# Exploring a minibinder's grip on a rubrerythrin domain

The starting design is a 65-residue helical minibinder that lays its second helix along the C-terminal end of its target, a rubrerythrin diiron-binding domain-containing protein from unclassified Spirochaetota. Every structure here is computed, and every verdict on binding is drawn from those models, not from measurement.

Target sequence: MDLSKFRIDEVYQFAVAIEQGGFDFYEKLIQASDNTRVKNELKFLRDEEAQHKAFFQGELRKKGQSEAALGPGLDKVLQEEFVRPMEEFYRGAKVGKTAEALRFGIAVEQKTIDFYGDLRKQSQDEAFLKDLDAIIAEEKKHKQKLNIILAY

Starting design: NKFEQLRREDKRVVRERGGATEEVRDRIFDALEATVNALTAKGNTEASDAELRAYADAVRRVLDD

In silico complex, binder last:
């Protein structure tokens, strides 16, 4: 997705929304799991989503904002690619069915990785890029961990 | 794939033994994680015969303890 047509503050707010959705998703998986090792692995992933959210909230605060409104274009993407699929998944009542839930999480992580990859193309700020690259690497490890749990 | 088949067989053996302790389950998780990490580091989504044998050996050793 070409992010150059959006305001950077709404792009950071989009990232905040994605990370909040990921946090909520992992929280539901934790509550549904009856395996101590899996719960602990999922808690680590949840906590990293919170750290990622805090990073983008920090970027907004550097611009003097606590939040930003999404324009209709980016809001439509958020609704169609993240919010609606998440709502449909929760409505299906399959959170406790670990294989379906884990595959859904893997797909969401891939969308997040793709979005941050597109965001990476928009910045010349070396400090921001270093932190964003670390977040991308962590999201890739989230996918890998979900695949491990899925095989477990 | 062959890795998935091996994992299904491990689960069957555990069920036939009446389950596994938390410690045994953790060690199986560790073996699984090590295998997946090794595959990812090589950019290869399909395990070699050597990697499959290493995984199977690690799990069997845990189950024989």
């Amino acid at each position: 997705m070409d992010l150059s047509k959006f305001r950077i503050d709404e792009v950071y707010q989009f990232a905040v929304a994605i990370e909040q959705g990921g946090f909520d998703f992992y929280e539901k998986l934790i509550q549904a799991s009856d395996n101590t090792r899996v719960k602990n692995e999922l808690k680590f992933l949840r906590d990293e989503e919170a750290q990622h959210k805090a990073f983008f909230q920090g970027e907004l605060r550097k611009k003097g904002q606590s939040e930003a409104a999404l324009g209709p274009g980016l809001d439509k993407v958020l609704q169609e690619e993240f919010v609606r699929p998440m709502e449909e998944f929760y409505r299906g009542a399959k959170v406790g069915k670990t294989a379906e839930a884990l595959r859904f999480g893997i797909a969401v992580e891939q969308k997040t990785i793709d979005f941050y990859g597109d965001l990476r193309k928009q910045s010349q700020d070396e400090a921001f890029l270093k932190d964003l690259d670390a977040i991308i690497a962590e999201e890739k490890k989230h996918k890998q961990k979900l695949n491990i749990i899925l095989a477990y | 794939n062959k890795f998935e088949q091996l994992r299904r067989e491990d689960k069957r053996v555990v069920r036939e033994r009446g389950g596994a302790t938390e410690e045994v389950r953790d060690r199986i998780f560790d073996a699984l994680e090590a295998t997946v990490n090794a595959l990812t580091a090589k950019g290869n989504t399909e395990a070699s015969d050597a990697e499959l044998r290493a995984y199977a050996d690690a799990v069997r050793r845990v189950l024989d303890d």

On the binder's second helix, F29, L32 and V36 gather around target I148, while D26, D30 and E33 form salt bridges with target R37. Binder N37 and T40 meet target Q144. From the first helix, binder R7 and K11 reach the target's terminal residue, Y152.

Each mutant is built on the best design so far and compared with it. Substitutions always refer to the binder.

## The polar contacts of the second helix

What happens with N37Y, which puts an aromatic ring where binder N37 hydrogen-bonds to target Q144?

Prediction: The substitution is deleterious, and the model cannot place the binder with confidence. A compact polar side chain may suit the target's glutamine better than a bulky ring.

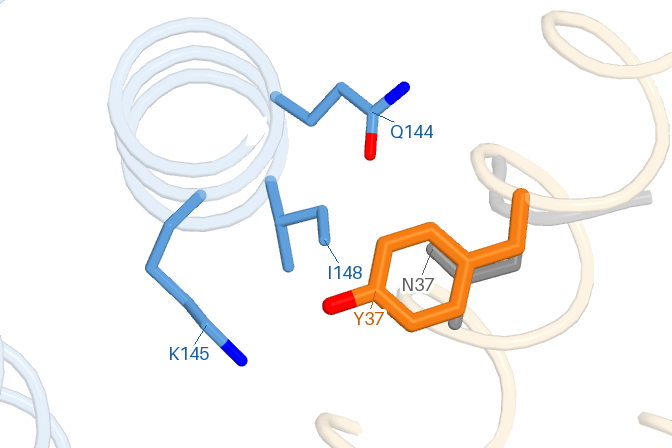
N37Y near target Q144, K145 and I148, with the old side chain in gray, the new one in orange and target residues in blue. Each close-up shows one of several predicted models, with close polar atoms joined by dashes; some don't hold up in repeat predictions, and the text doesn't count them.

How does E22G + R25Y fare? Binder E22 hydrogen-bonds to target T36, and R25 uses its backbone to bond to target Y152.

Prediction: The pair is deleterious, with no reliable pose. Glycine removes a hydrogen-bonding side chain and may loosen the helix, but either substitution could be responsible.

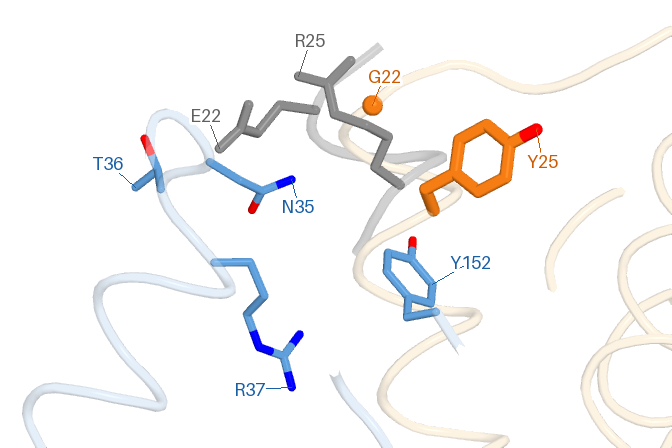
E22G + R25Y beside target N35, T36, R37 and Y152.

What about R25K + N37D, gentler changes to the binder residues that bond to target Y152 and Q144?

Prediction: This mutant is also deleterious, and its placement is uncertain. Lysine keeps arginine's charge and aspartate keeps asparagine's shape, but both alter hydrogen bonding. Their effects cannot be separated.

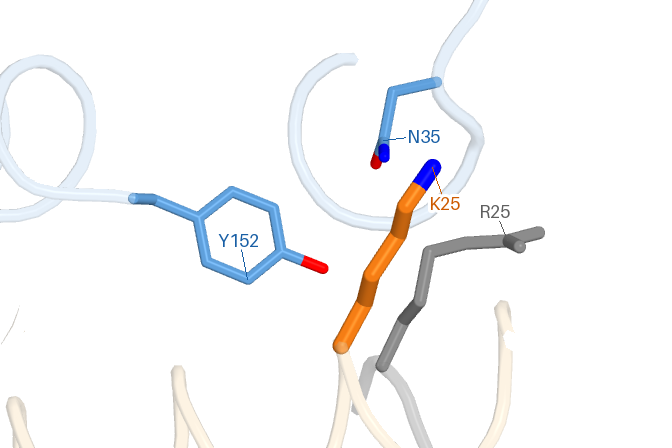
R25K beside target N35 and Y152.

Binder D30 forms a salt bridge with target R37. What does the uncharged amide of D30Q do there?

Prediction: D30Q is deleterious and yields no dependable complex. Glutamine can hydrogen-bond, but the target's arginine probably favors a negatively charged partner.

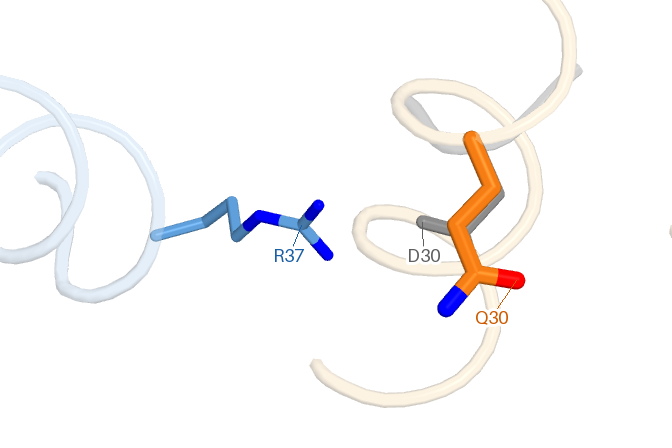
D30Q with target R37.

## Around the target's hydrophobic patch

What follows from D26Q + L32F? Binder D26 holds target R37 through a salt bridge and a backbone hydrogen bond, while L32 rests against target I148, A151 and Y152.

Prediction: The combination is deleterious, leaving the binding mode unresolved. The lost charge, the bulkier ring or both could be at fault.

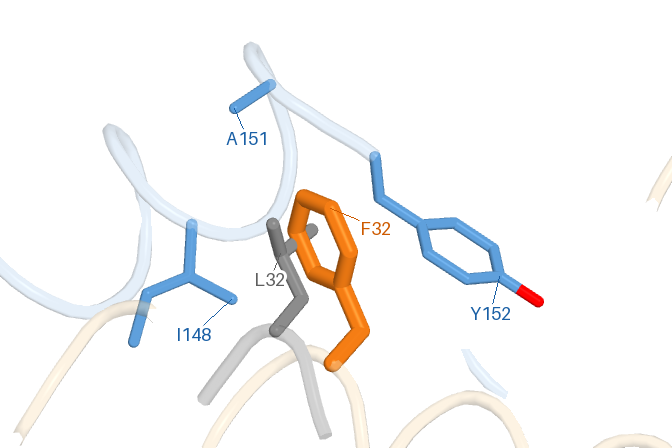
L32F beside target I148, A151 and Y152.

How does the binder respond to E33D + V36A? Its E33 forms salt bridges with target R37 and K145, lies near the like-charged target E41, and joins V36 in touching target I148.

Prediction: The effect is strongly deleterious, and no convincing pose emerges. Both side chains get shorter and may fall short of their partners, though this mutant cannot apportion the loss.

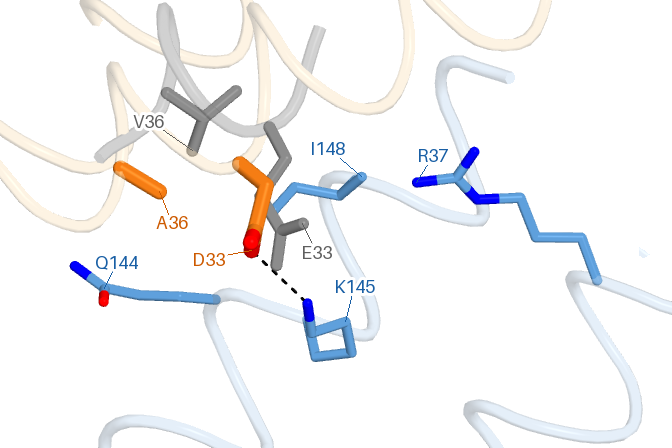
E33D + V36A with target R37, Q144, K145 and I148.

What does R7T + F29S do? Binder R7 touches target A151 and Y152 and bonds to their backbone. F29 nestles among target R37, E41, I148, I149 and Y152.

Prediction: Together they are strongly deleterious, with no trustworthy pose. Two large side chains give way to small polar ones, which probably strips away packing, but neither is tested alone.

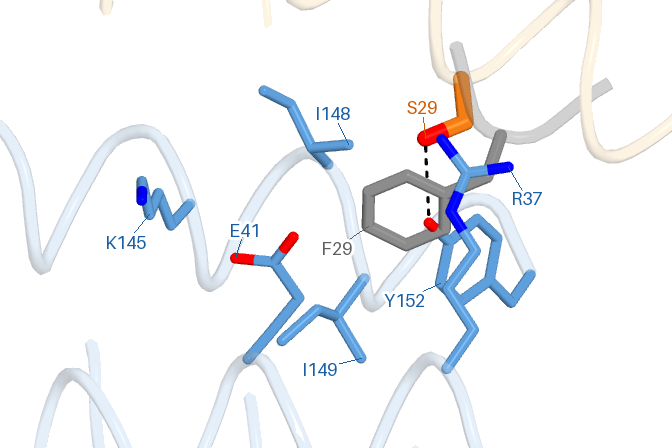
F29S among target R37, E41, K145, I148, I149 and Y152.

And F29Y, which adds just a hydroxyl to the ring in that same pocket?

Prediction: The substitution is deleterious, and the binder's position becomes uncertain. A pocket lined partly by target I148 and I149 may prefer a fully nonpolar ring, which would also fit the serine mutant.

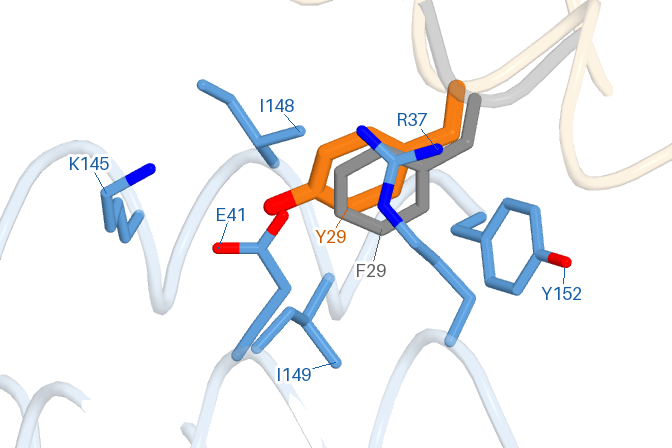
F29Y among target R37, E41, K145, I148, I149 and Y152.

What does E33D do alone, shortening the acid that pairs with target R37 and K145?

Prediction: It is strongly deleterious, again without a reliable complex. The charge is unchanged, so glutamate's reach probably matters. E33D could account for the earlier paired result, leaving the effect of V36A unknown.

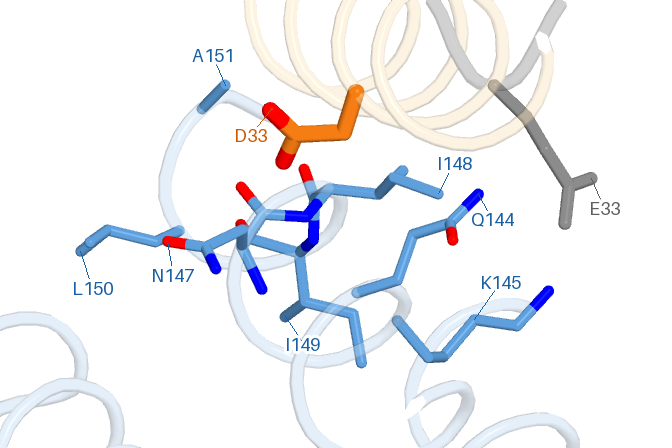
E33D laid onto the earlier design's pose, with target Q144, K145 and N147 through A151.

## Along the target's C-terminus

Binder R25 bonds to target Y152 through its backbone. How does R25I affect the design?

Prediction: R25I is strongly deleterious, and the model settles on no credible pose. A backbone bond does not explain this, since isoleucine has the same backbone. Arginine's length or charge may contribute near the end of the target chain.

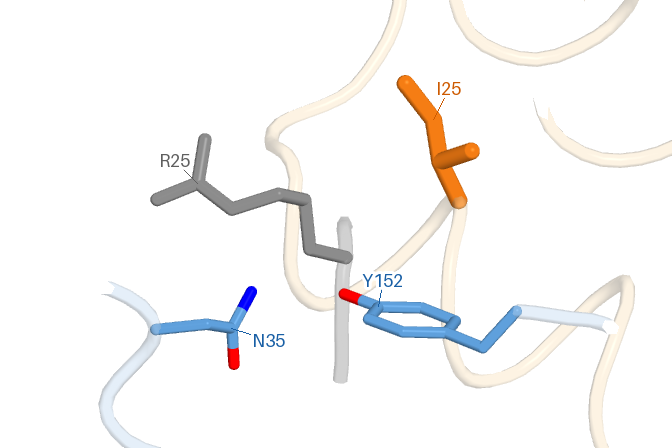
R25I laid onto the earlier design's pose, beside target N35 and Y152.

What comes of L32W, which enlarges the binder side chain lying against target I148, A151 and Y152?

Prediction: The change is deleterious and leaves the docking in doubt. As with phenylalanine, the likely inference is that a ring does not match the shape leucine fills.

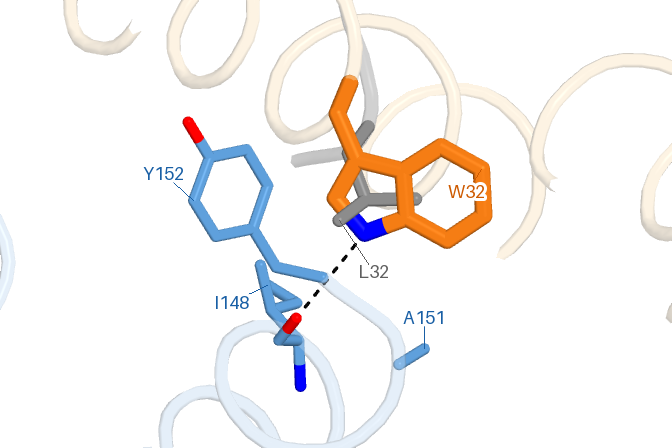
L32W beside target I148, A151 and Y152.

Binder F3, on the first helix, has no steady contact with the target. What does F3Y do?

Prediction: F3Y is strongly beneficial, and this mutant becomes the best design so far. Y3 now lies against target N147, extending the interface. Tyrosine's polar tip may suit that asparagine, although the modelled contact is packing and not a hydrogen bond.

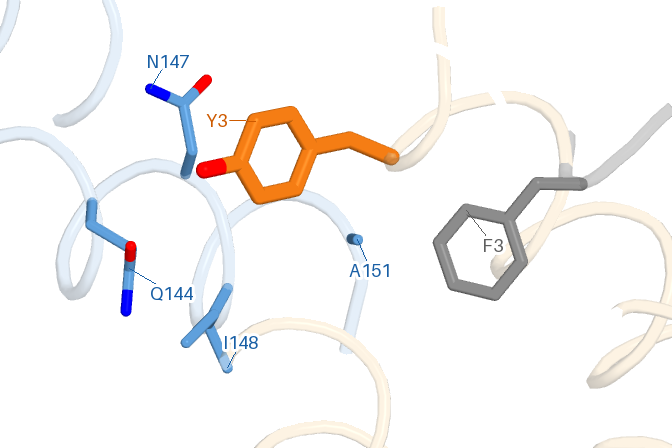
F3Y with target Q144, N147, I148 and A151, the old binder laid onto the new pose.

With Y3 carried forward, how does L32M fare, putting a flexible chain where leucine meets target I148, A151 and Y152?

Prediction: It is strongly deleterious. M32 touches the same target residues, but packing is lost between binder Y3 and target N147, binder R25 and target Y152, and binder D26 and target R37.

New contacts do not compensate: binder E4 forms a salt bridge with target R103, binder K11 bonds to the backbone of target Y152, and binder F29 touches target K145. Methionine may subtly change how the binder sits.

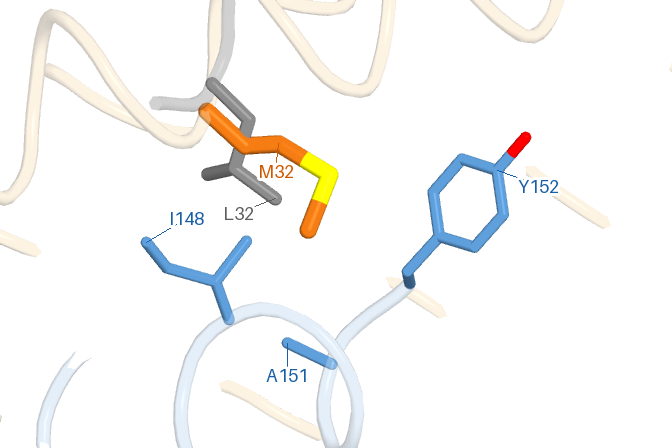
L32M beside target I148, A151 and Y152.

## The margins of the interface

What about D10I + V24Q, at two binder positions with no steady target contact?

Prediction: The pair is beneficial and joins Y3 in the best design so far. I10 only grazes target A151, and Q24 makes no lasting contact, but binder R25 gains a hydrogen bond to the backbone of target Y152. A nonpolar residue may suit the nearby alanine, or the binder may settle differently. Neither substitution can be credited alone.

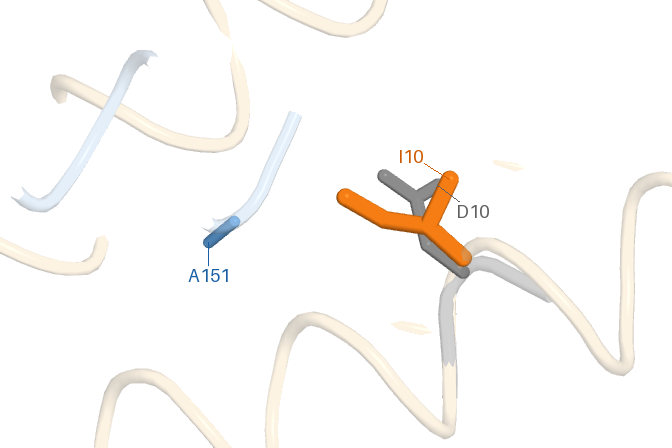
D10I near target A151.

What is the effect of N37D + A38G? Binder N37 hydrogen-bonds to target Q144, while A38 has no regular target partner.

Prediction: This pairing is strongly deleterious, with no dependable pose. Aspartate lacks asparagine's hydrogen-bond donor, and glycine tends to weaken helices. Both mutants containing N37D lose ground, but each carries another change.

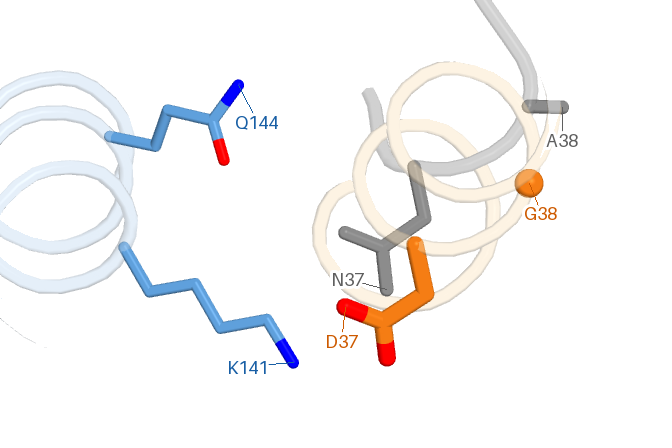
N37D + A38G with target K141 and Q144.

## The hydrophobic patch and the binder's own helices

How does L32I do, moving the branch point of the side chain that contacts target I148, A151 and Y152?

Prediction: Despite the identical size, it is strongly deleterious. I32 keeps those partners, and binder E4 gains a salt bridge with target R103 and packing against target L150. However, binder R25 loses its bond to the backbone of target Y152. Leucine's exact shape seems to matter for seating the helix.

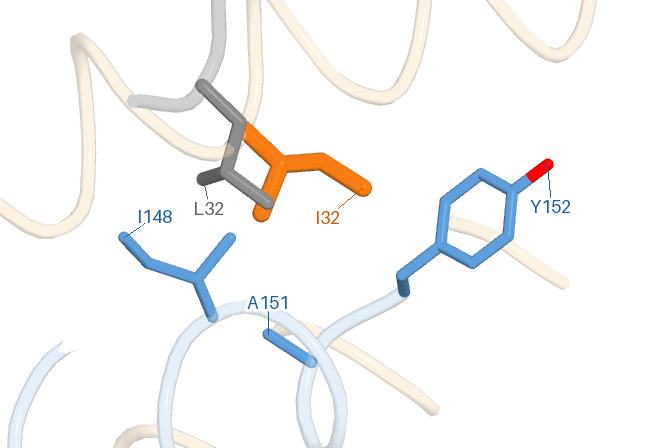
L32I beside target I148, A151 and Y152.

Binder L52 lies on the third helix, with no steady target contact. What does L52A do?

Prediction: L52A is deleterious. A52 makes no steady contact either, so the interface offers no explanation. The smaller residue might weaken packing within the binder.

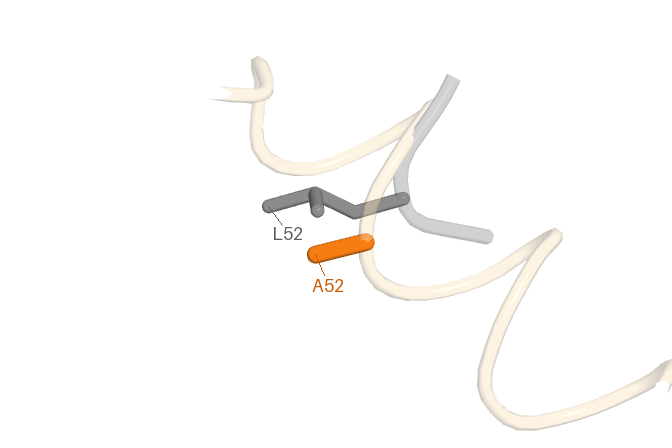
L52A, with no target residue close enough to be drawn.

What happens with R25L? Binder R25 now leans on target Y152 and bonds to its backbone, besides bonding to it through its own backbone.

Prediction: The result is strongly deleterious. L25 retains only the bond from its own backbone. Binder Y3 gains packing on target A151 and binder E4 pairs with target R103, without making up the difference. Arginine's length and hydrogen-bonding tip probably matter together, consistent with the tyrosine, lysine and isoleucine mutants.

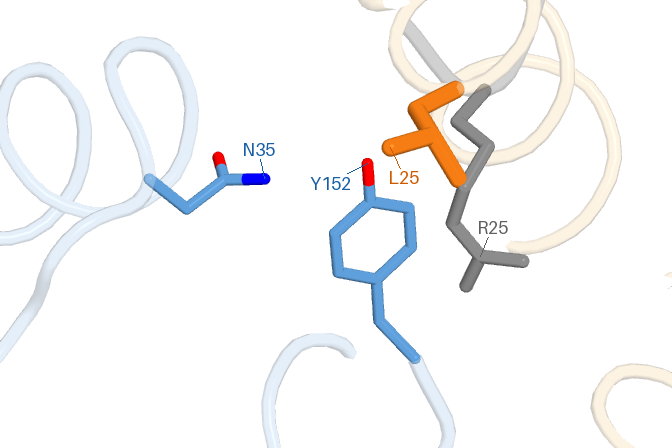
R25L beside target N35 and Y152.

How does K2M + L32M fare? Binder K2 has no steady target contact, while L32 sits against target I148, A151 and Y152.

Prediction: The two together are strongly deleterious. M2 finds no lasting partner, and M32 touches target I148 and A151 but no longer Y152. Given its earlier result alone, L32M is the likelier cause.

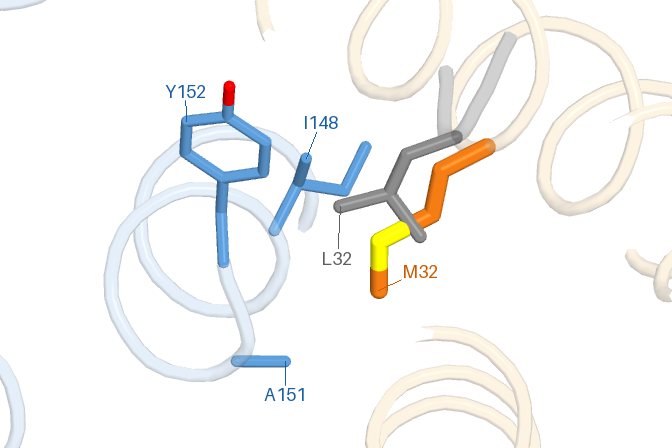
L32M with target I148, A151 and Y152.

## What this target wants from a binder

The best design overall carries F3Y + D10I + V24Q. It is predicted to be much better than the start, and its interface is modelled with confidence.

Final design: NKYEQLRREIKRVVRERGGATEEQRDRIFDALEATVNALTAKGNTEASDAELRAYADAVRRVLDD

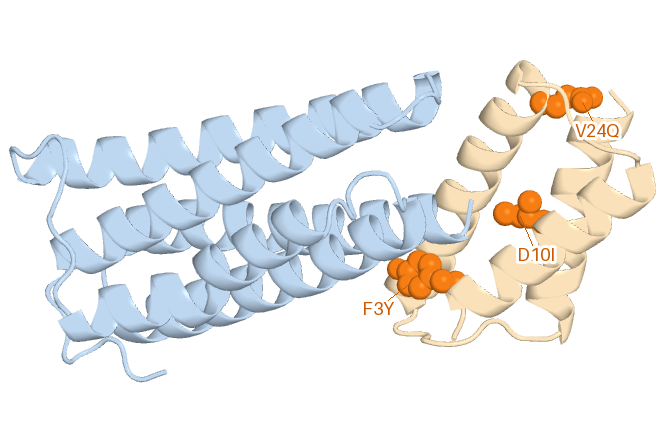
The whole final complex, with the target in pale blue, the binder in pale orange and side chains that differ from the start as orange spheres.

The predictions favor a closely fitted hydrophobic center around target I148, with phenylalanine at binder position 29 and leucine at 32. Binder V36 extends this patch, though it is never changed alone.

Around that center, they favor acids at binder positions 26 and 30 facing target R37, with the clearer evidence at 30, and a full-length glutamate at 33 reaching target K145. Arginine at binder position 25 holds target Y152, and the small polar binder residues N37 and T40 hydrogen-bond to target Q144.

On the binder's first helix, R7 rests on target A151, and tyrosine at position 3, against target N147, gives the clearest predicted gain. Binder I10 and Q24 are supported only as a pair.

The models argue against shortening binder E33, neutralizing D30, adding a hydroxyl to F29, replacing R25 with a hydrophobic residue, putting a ring at 37 or trimming L52. At binder position 32, even close relatives of leucine are disfavored, so matching a side chain's chemistry appears insufficient without also matching its shape.